Student: The target is a cytochrome c-type biogenesis protein H Ig-like domain-containing protein: MYRLLSALMFTALLAACGGNTASDTGVSGTVSIDPQLTERVSADDTVFIFARLPEGPPMPLAILRLQVSDLPYEFQLDDSQAMTDMTLSSADRVVVVARVSRTGQAMPSPGDLEGQSGTVSTGSQGLEIVIDRVIR

The starting binder is a nanobody: EVQLVESGGGLVQPGGSLTLSCAASGFTFSSGNMAWYRQAPGKKRELVAGIYYIGLPYYMDSVKGRFTISRDNAKNSVYLQMNSLRAEDTAVYYCAAVLYVGGRNTQYWGQGTLVTVSS

Here is the predicted structure of the unmutated complex.
């Protein structure tokens, strides 16, 4: 009496795995400078805003150049700033960096100012990045 | 019309050096991001090195320390100095530019120049 084999019914959720068709291919937000650091810069000093991989090659996937006088700046990084087919849209996660360059050169130098987003997903909007530290 | 013309390829022994050149025309060179790619027989094209319009160079790990990319905006040219060449560097080398036109990136290619590293 009672040979009820409990058929475990696995409800398979059919996820339609479309190709990667998401429309969000960039990152956006606002860059500002900590008021305590404004005495350290001139209006014509160069600001770089760029996205890089969180780990691996430090190559900017997208980069903008502007001046301190443009801050606070509402930025958009996307594939229009790409150097190669290693693009922002090809990465799942990035770090957005803002740097004030004392020399006008892209490579960091002692005395440059910097802020970062931390690791974010590609497609993130409304990032708030504050340039708040001095590179030694 | 965008044109990229490579030169400087040839046959070289392991440990040797070559300089590749790329003459560019048909766009504002000083605003352009430039790169060198290579394609070995039976392999996918791969990035070797790039240089942003702001002068920032980038190198893939396989060539870092051996290759140097540079640009001369007055001559509308980009260069790749290749030192300490190895057999695995044998490939057709392509100059490339990425231009943002009509809301998308377009990559433009030169015809390529062959580099053969062999004893």
């Amino acid at each position: 009496m009672y040979r009820l084999l409990s058929a475990l019914m696995f409800t398979a959720l059919l996820a339609a795995c479309g190709g990667n068709t998401a429309s969000d291919t960039g990152v956006s937000g606002t860059v500002s400078i900590d008021p305590q650091l404004t005495e350290r810069v001139s209006a014509d000093d160069t600001v770089f805003i760029f996205a890089r991989l969180p780990e691996g090659p430090p190559m900017p996937l997208a980069i903008l150049r502007l001046q301190v006088s443009d801050l606070p700046y509402e930025f958009q990084l996307d594939d229009s700033q790409a150097m190669t087919d290693m693009t922002l849209s090809s990465a799942d996660r990035v770090v957005v960096v803002a740097r004030v360059s004392r020399t006008g050169q892209a490579m960091p130098s002692p005395g440059d100012l910097e802020g970062q987003s931390g690791t974010v997903s590609t497609g993130s909007q409304g990032l708030e990045i504050v340039i708040d530290r001095v590179i030694r | 019309e965008v044109q990229l013309v490579e030169s400087g390829g040839g046959l070289v022994q392991p440990g040797g050096s070559l300089t590749l050149s790329c003459a560019a025309s048909g766009f504002t060179f000083s605003s352009g991001n430039m790169a060198w790619y290579r394609q070995a027989p039976g392999k996918k094209r791969e990035l070797v090195a790039g240089i942003y319009y702001i002068g920032l160079p980038y190198y893939m790990d396989s060539v870092k320390g051996r290759f140097t990319i540079s640009r001369d905006n007055a001559k509308n040219s980009v260069y790749l100095q290749m030192n300490s060449l190895r057999a695995e560097d044998t490939a057709v080398y392509y100059c490339a530019a990425v231009l943002y036109v009509g809301g998308r990136n377009t990559q433009y290619w030169g015809q390529g120049t062959l580099v053969t590293v062999s004893s």

Where do they meet?

Tutor: The site spans target strand residues Phe48 and Ile63 to Arg65, plus loops around Pro57 to Pro60, Asp79 to Thr87, and Ala106. Numbering runs sequentially along each chain, without an antibody scheme. All structures and binding outcomes here are computed from modelled interfaces, not measured.

Student: Binder Tyr58, in CDR2, rests against target Met59. What does p.Tyr58Asn do?

Tutor: The calculation strongly disfavors it relative to the start. No reliable pose emerges; a small amide probably cannot replace the ring's packing.

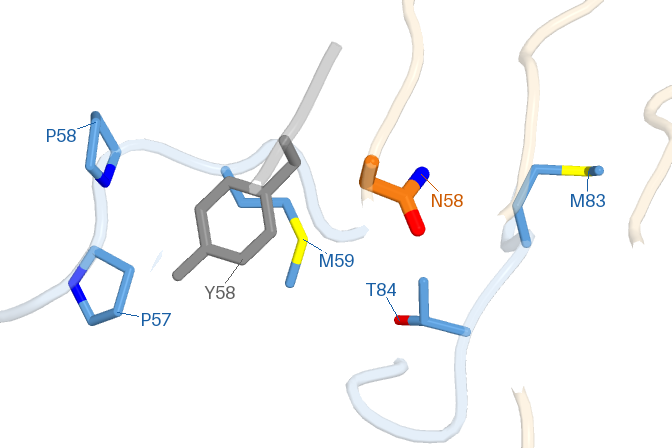
The site of p.Tyr58Asn, with the old side chain gray, the new one orange, and target residues including Met59 blue. Here and below, any dashes link polar atoms that lie close in one sampled model; only those that persist from model to model count as bonds in the text.

Student: In CDR3, Asn105 touches target Asp79 and hydrogen-bonds to its backbone. How does p.Asn105Tyr fare?

Tutor: It is heavily disfavored, with no dependable placement. Tyrosine is likely too long to reproduce that bond.

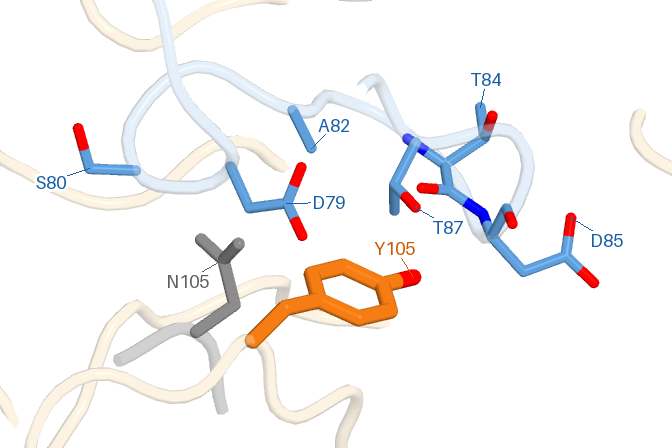
The substitution p.Asn105Tyr near target Asp79 and Thr87.

Student: Tyr53 in CDR2 has no consistent target contact. What about p.Tyr53Trp?

Tutor: That is also strongly disfavored, and the pose is uncertain. The contacts don't explain it, though the larger ring may fit poorly.

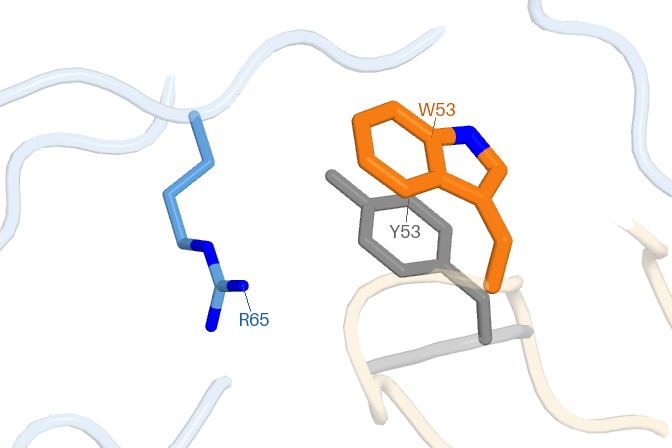
The substitution p.Tyr53Trp with target Arg65.

Student: Ile51 in CDR2 only grazes target Met83. And p.Ile51Leu?

Tutor: Disfavored by a wide margin, so the start remains the best design so far. No convincing complex forms; altered branching might disturb the loop's support.

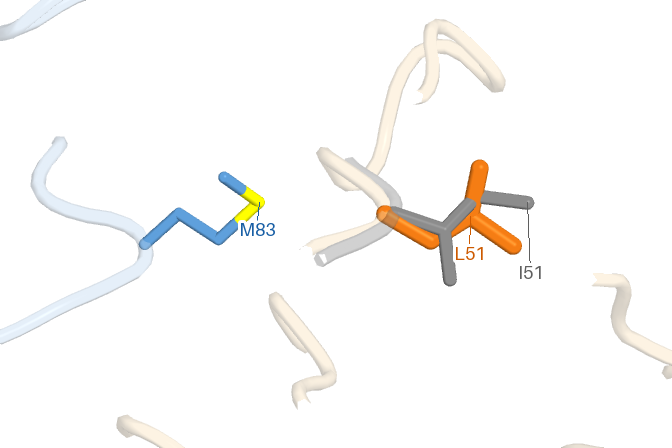
The p.Ile51Leu variant laid onto the earlier pose, beside target Met83.

Student: Back at binder Tyr53, with no steady partner, what does p.Tyr53Lys give?

Tutor: The calculation favors it, and it becomes the best design so far. Lys53 brushes target Ser80, and binder Ile54 gains a backbone hydrogen bond to target Arg65. A slender, flexible chain may let CDR2 settle where either aromatic ring hinders it.

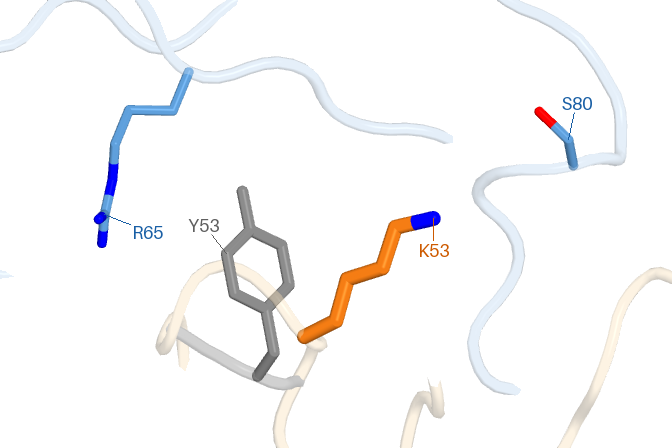
The substitution p.Tyr53Lys with target Arg65 and Ser80.

Student: With Lys53 kept, CDR3's Tyr100 lies against target Asp79 and Ser80. What happens with p.Tyr100Arg?

Tutor: It is sharply disfavored and leaves the pose unresolved. Arginine could in principle pair with aspartate, but the ring's flat surface seems to matter more.

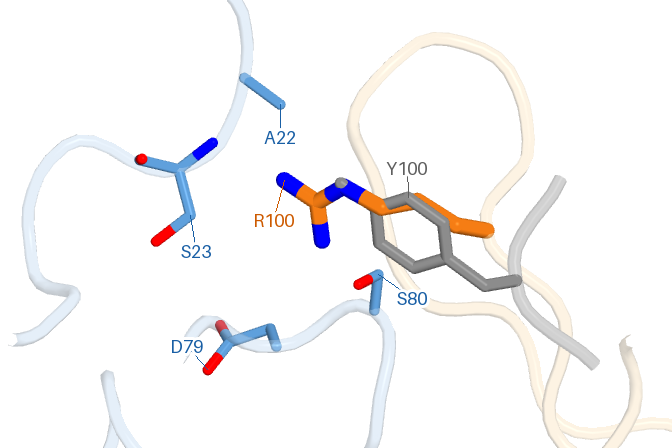
The substitution p.Tyr100Arg near target Asp79 and Ser80.

Student: Leu56 in CDR2 contacts target Ile63 and Ala106. How about p.Leu56Val?

Tutor: This trial is favored, so Val56 joins Lys53 in the best design so far. Valine sits against target Phe48 instead, suggesting that a shorter hydrophobic side chain fits this nonpolar patch better.

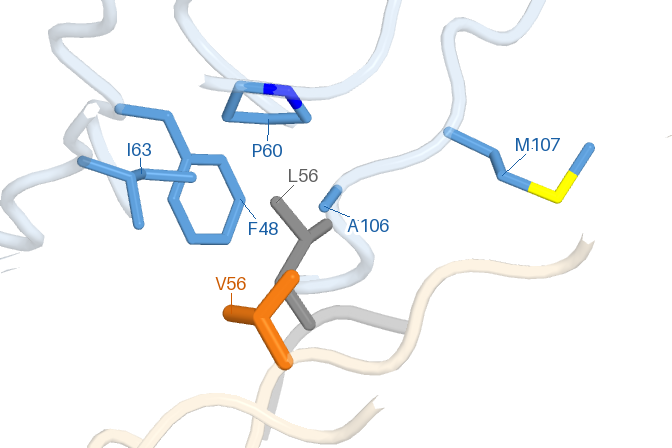
The substitution p.Leu56Val among target Phe48, Ile63 and Ala106.

Student: Gly50 in CDR2 makes slight contact with target Met83. What follows from p.Gly50Met?

Tutor: The calculation strongly disfavors it and finds no trustworthy pose. A long side chain probably crowds the space that the target methionine occupies.

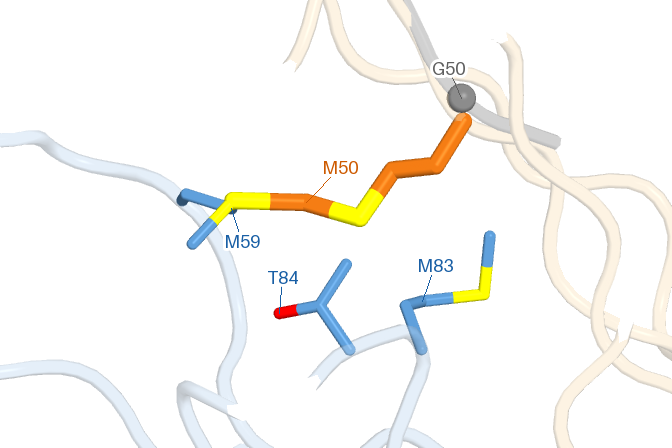
The substitution p.Gly50Met with target Met59, Met83 and Thr84.

Student: Tyr52 in CDR2 contacts target Pro60, Ile63 and Met83, and hydrogen-bonds to the Pro60 backbone. What of p.Tyr52Phe?

Tutor: It is heavily disfavored. Phenylalanine keeps the same packing partners but loses the hydrogen bond, which points to the hydroxyl as an important anchor.

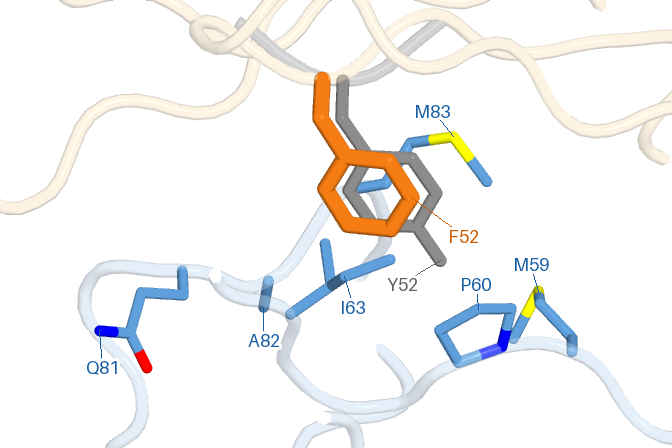
The substitution p.Tyr52Phe among target Pro60, Ile63 and Met83.

Student: Ile54 in CDR2 lies along target Ile63 and Leu64, with its backbone bonded to Arg65. And p.Ile54Leu?

Tutor: Strongly disfavored, without a settled pose. Isoleucine branches close to the backbone and suits extended conformations, which may help it align with the target strand.

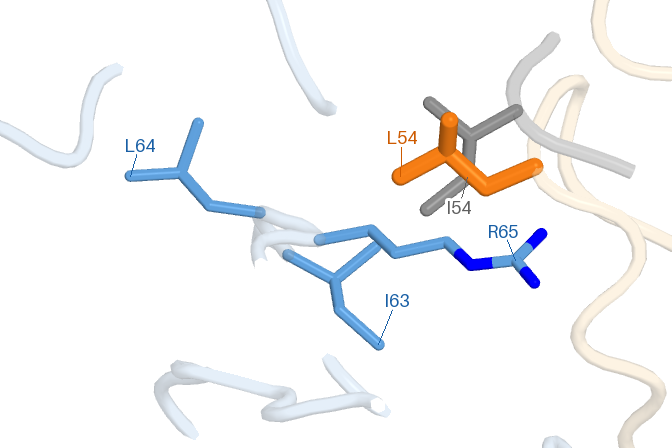
The substitution p.Ile54Leu beside target Ile63, Leu64 and Arg65.

Student: Binder Tyr58 now touches target Pro58, Met59, Pro60 and Met83. How does p.Tyr58Asn fare in this background?

Tutor: Again the calculation disfavors it by a large margin. Asn58 retains only target Met59, and binder Asn105 stops packing against target Asp79. The ring apparently bridges the two target loops in a way asparagine cannot.

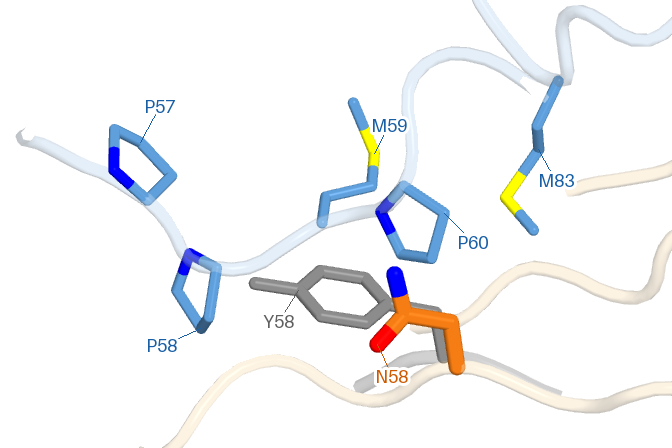
The substitution p.Tyr58Asn with target Pro58, Met59, Pro60 and Met83.

Student: Asn33 in CDR1 touches target Ala82 and Met83, and hydrogen-bonds to the Ala82 backbone. What does p.Asn33Leu do?

Tutor: It is sharply disfavored, and no credible pose results. Leucine's side chain cannot hydrogen-bond, so it may cover a polar backbone group without satisfying it.

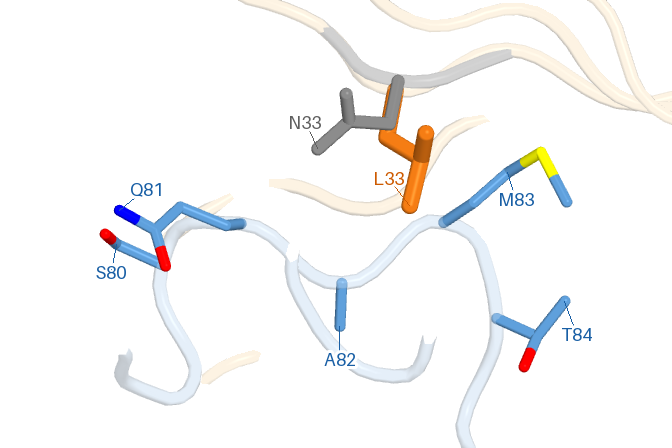
The p.Asn33Leu variant laid onto the earlier pose, near target Ala82 and Met83.

Student: And p.Asn33Ser, starting from those same contacts?

Tutor: The calculation strongly favors it, and Ser33 enters the best design so far. Serine keeps the bond to target Ala82 and the contact with Met83, while binder Tyr52 gains packing against Ala82. A smaller polar group plausibly lets the target loop come closer.

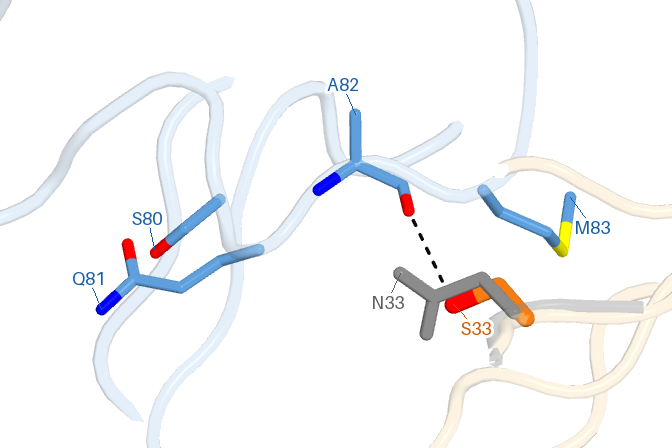
The substitution p.Asn33Ser beside target Ala82 and Met83.

Student: Gln107 in CDR3 skims target Thr84 and Asp85. What about p.Gln107Tyr?

Tutor: It is heavily disfavored, with the binder's placement unclear. Such light contacts leave the size of the effect unexplained.

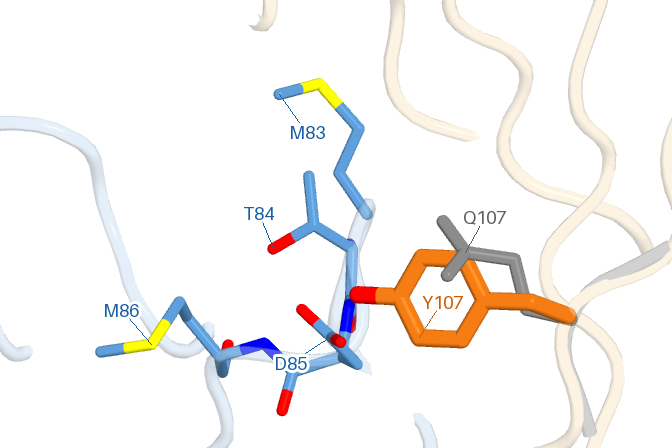
The p.Gln107Tyr variant laid onto the earlier pose, near target Thr84 and Asp85.

Student: Binder Tyr52 now meets target Pro60, Ile63, Ala82 and Met83, still with its hydrogen bond. How does p.Tyr52Thr compare?

Tutor: Strongly disfavored, with no reliable pose. Threonine has a hydroxyl but little reach. Together with phenylalanine, it suggests that this position needs both ring and hydroxyl.

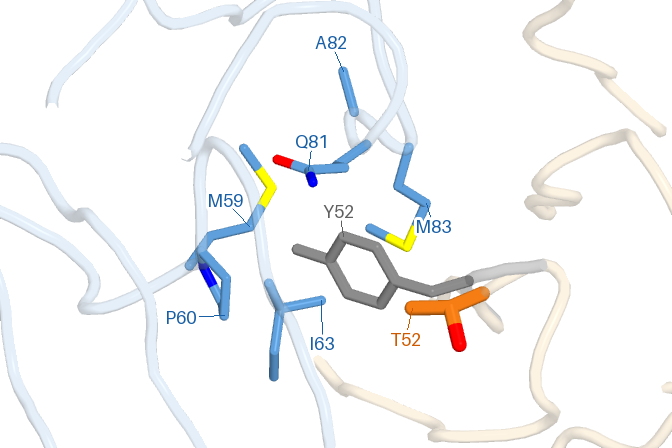
The p.Tyr52Thr variant laid onto the earlier pose, among target Pro60, Ile63 and Met83.

Student: Met34 in CDR1 hardly reaches target Met83. What comes of p.Met34Leu?

Tutor: The calculation disfavors it greatly. Leu34 has no persistent target contact. Binder Asn105 picks up target Thr87, while binder Tyr58 loses target Pro58. Altered packing inside the nanobody may shift its loops.

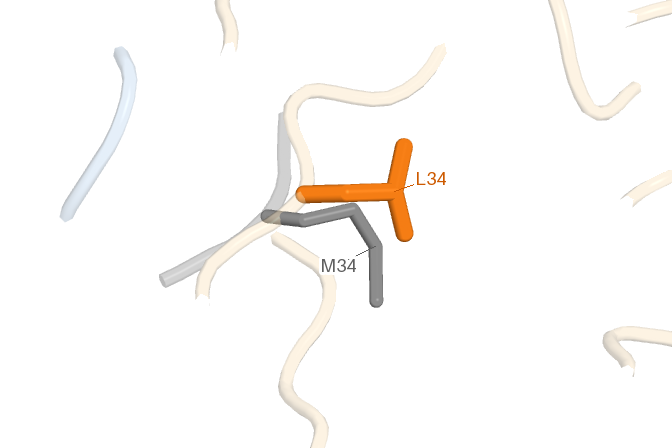
A close-up of p.Met34Leu, with no target residue near enough to draw.

Student: Which design ranks best overall?

Tutor: The one carrying p.Asn33Ser/p.Tyr53Lys/p.Leu56Val, strongly favored over the start and with a confidently predicted interface: EVQLVESGGGLVQPGGSLTLSCAASGFTFSSGSMAWYRQAPGKKRELVAGIYKIGVPYYMDSVKGRFTISRDNAKNSVYLQMNSLRAEDTAVYYCAAVLYVGGRNTQYWGQGTLVTVSS

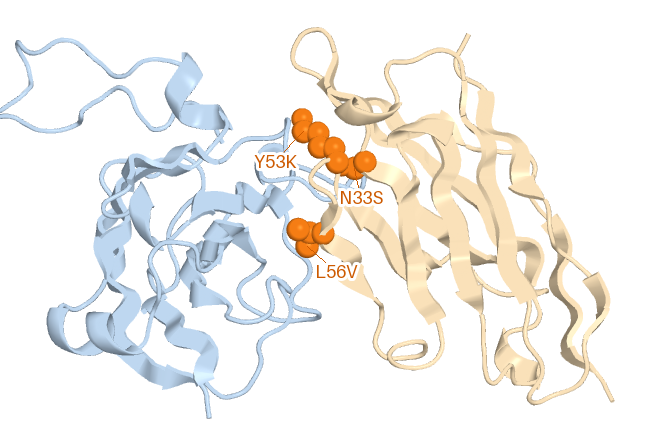
The whole final complex, target pale blue and binder pale orange, with the side chains of p.Asn33Ser/p.Tyr53Lys/p.Leu56Val as orange spheres.

Student: So what does this target want from a binder?

Tutor: The predictions favor hydrogen bonds to its loop backbones, surrounded by close nonpolar packing. Binder Tyr52 and Tyr58 supply both, bonding to target Pro60 and Met59 respectively while contacting Met83. A small polar Ser33, a flexible Lys53 and a compact Asn105 on the binder bond to the backbones of target Ala82, Ser80 and Asp79.

On the strands, the predictions favor beta-branched hydrophobic residues: binder Ile54 against target Ile63 and Leu64, and binder Val56 against target Phe48. They also prefer binder Tyr100's ring to arginine beside target Asp79. Binder Leu47 and Val98 cover target Thr84, though no trial varies them.

They argue against removing the interface tyrosines or their hydrogen bonds, adding bulk at binder positions 50, 53, 105 or 107, and putting leucine at 33. Even conservative swaps to leucine at binder positions 34, 51 and 54 are predicted to weaken binding.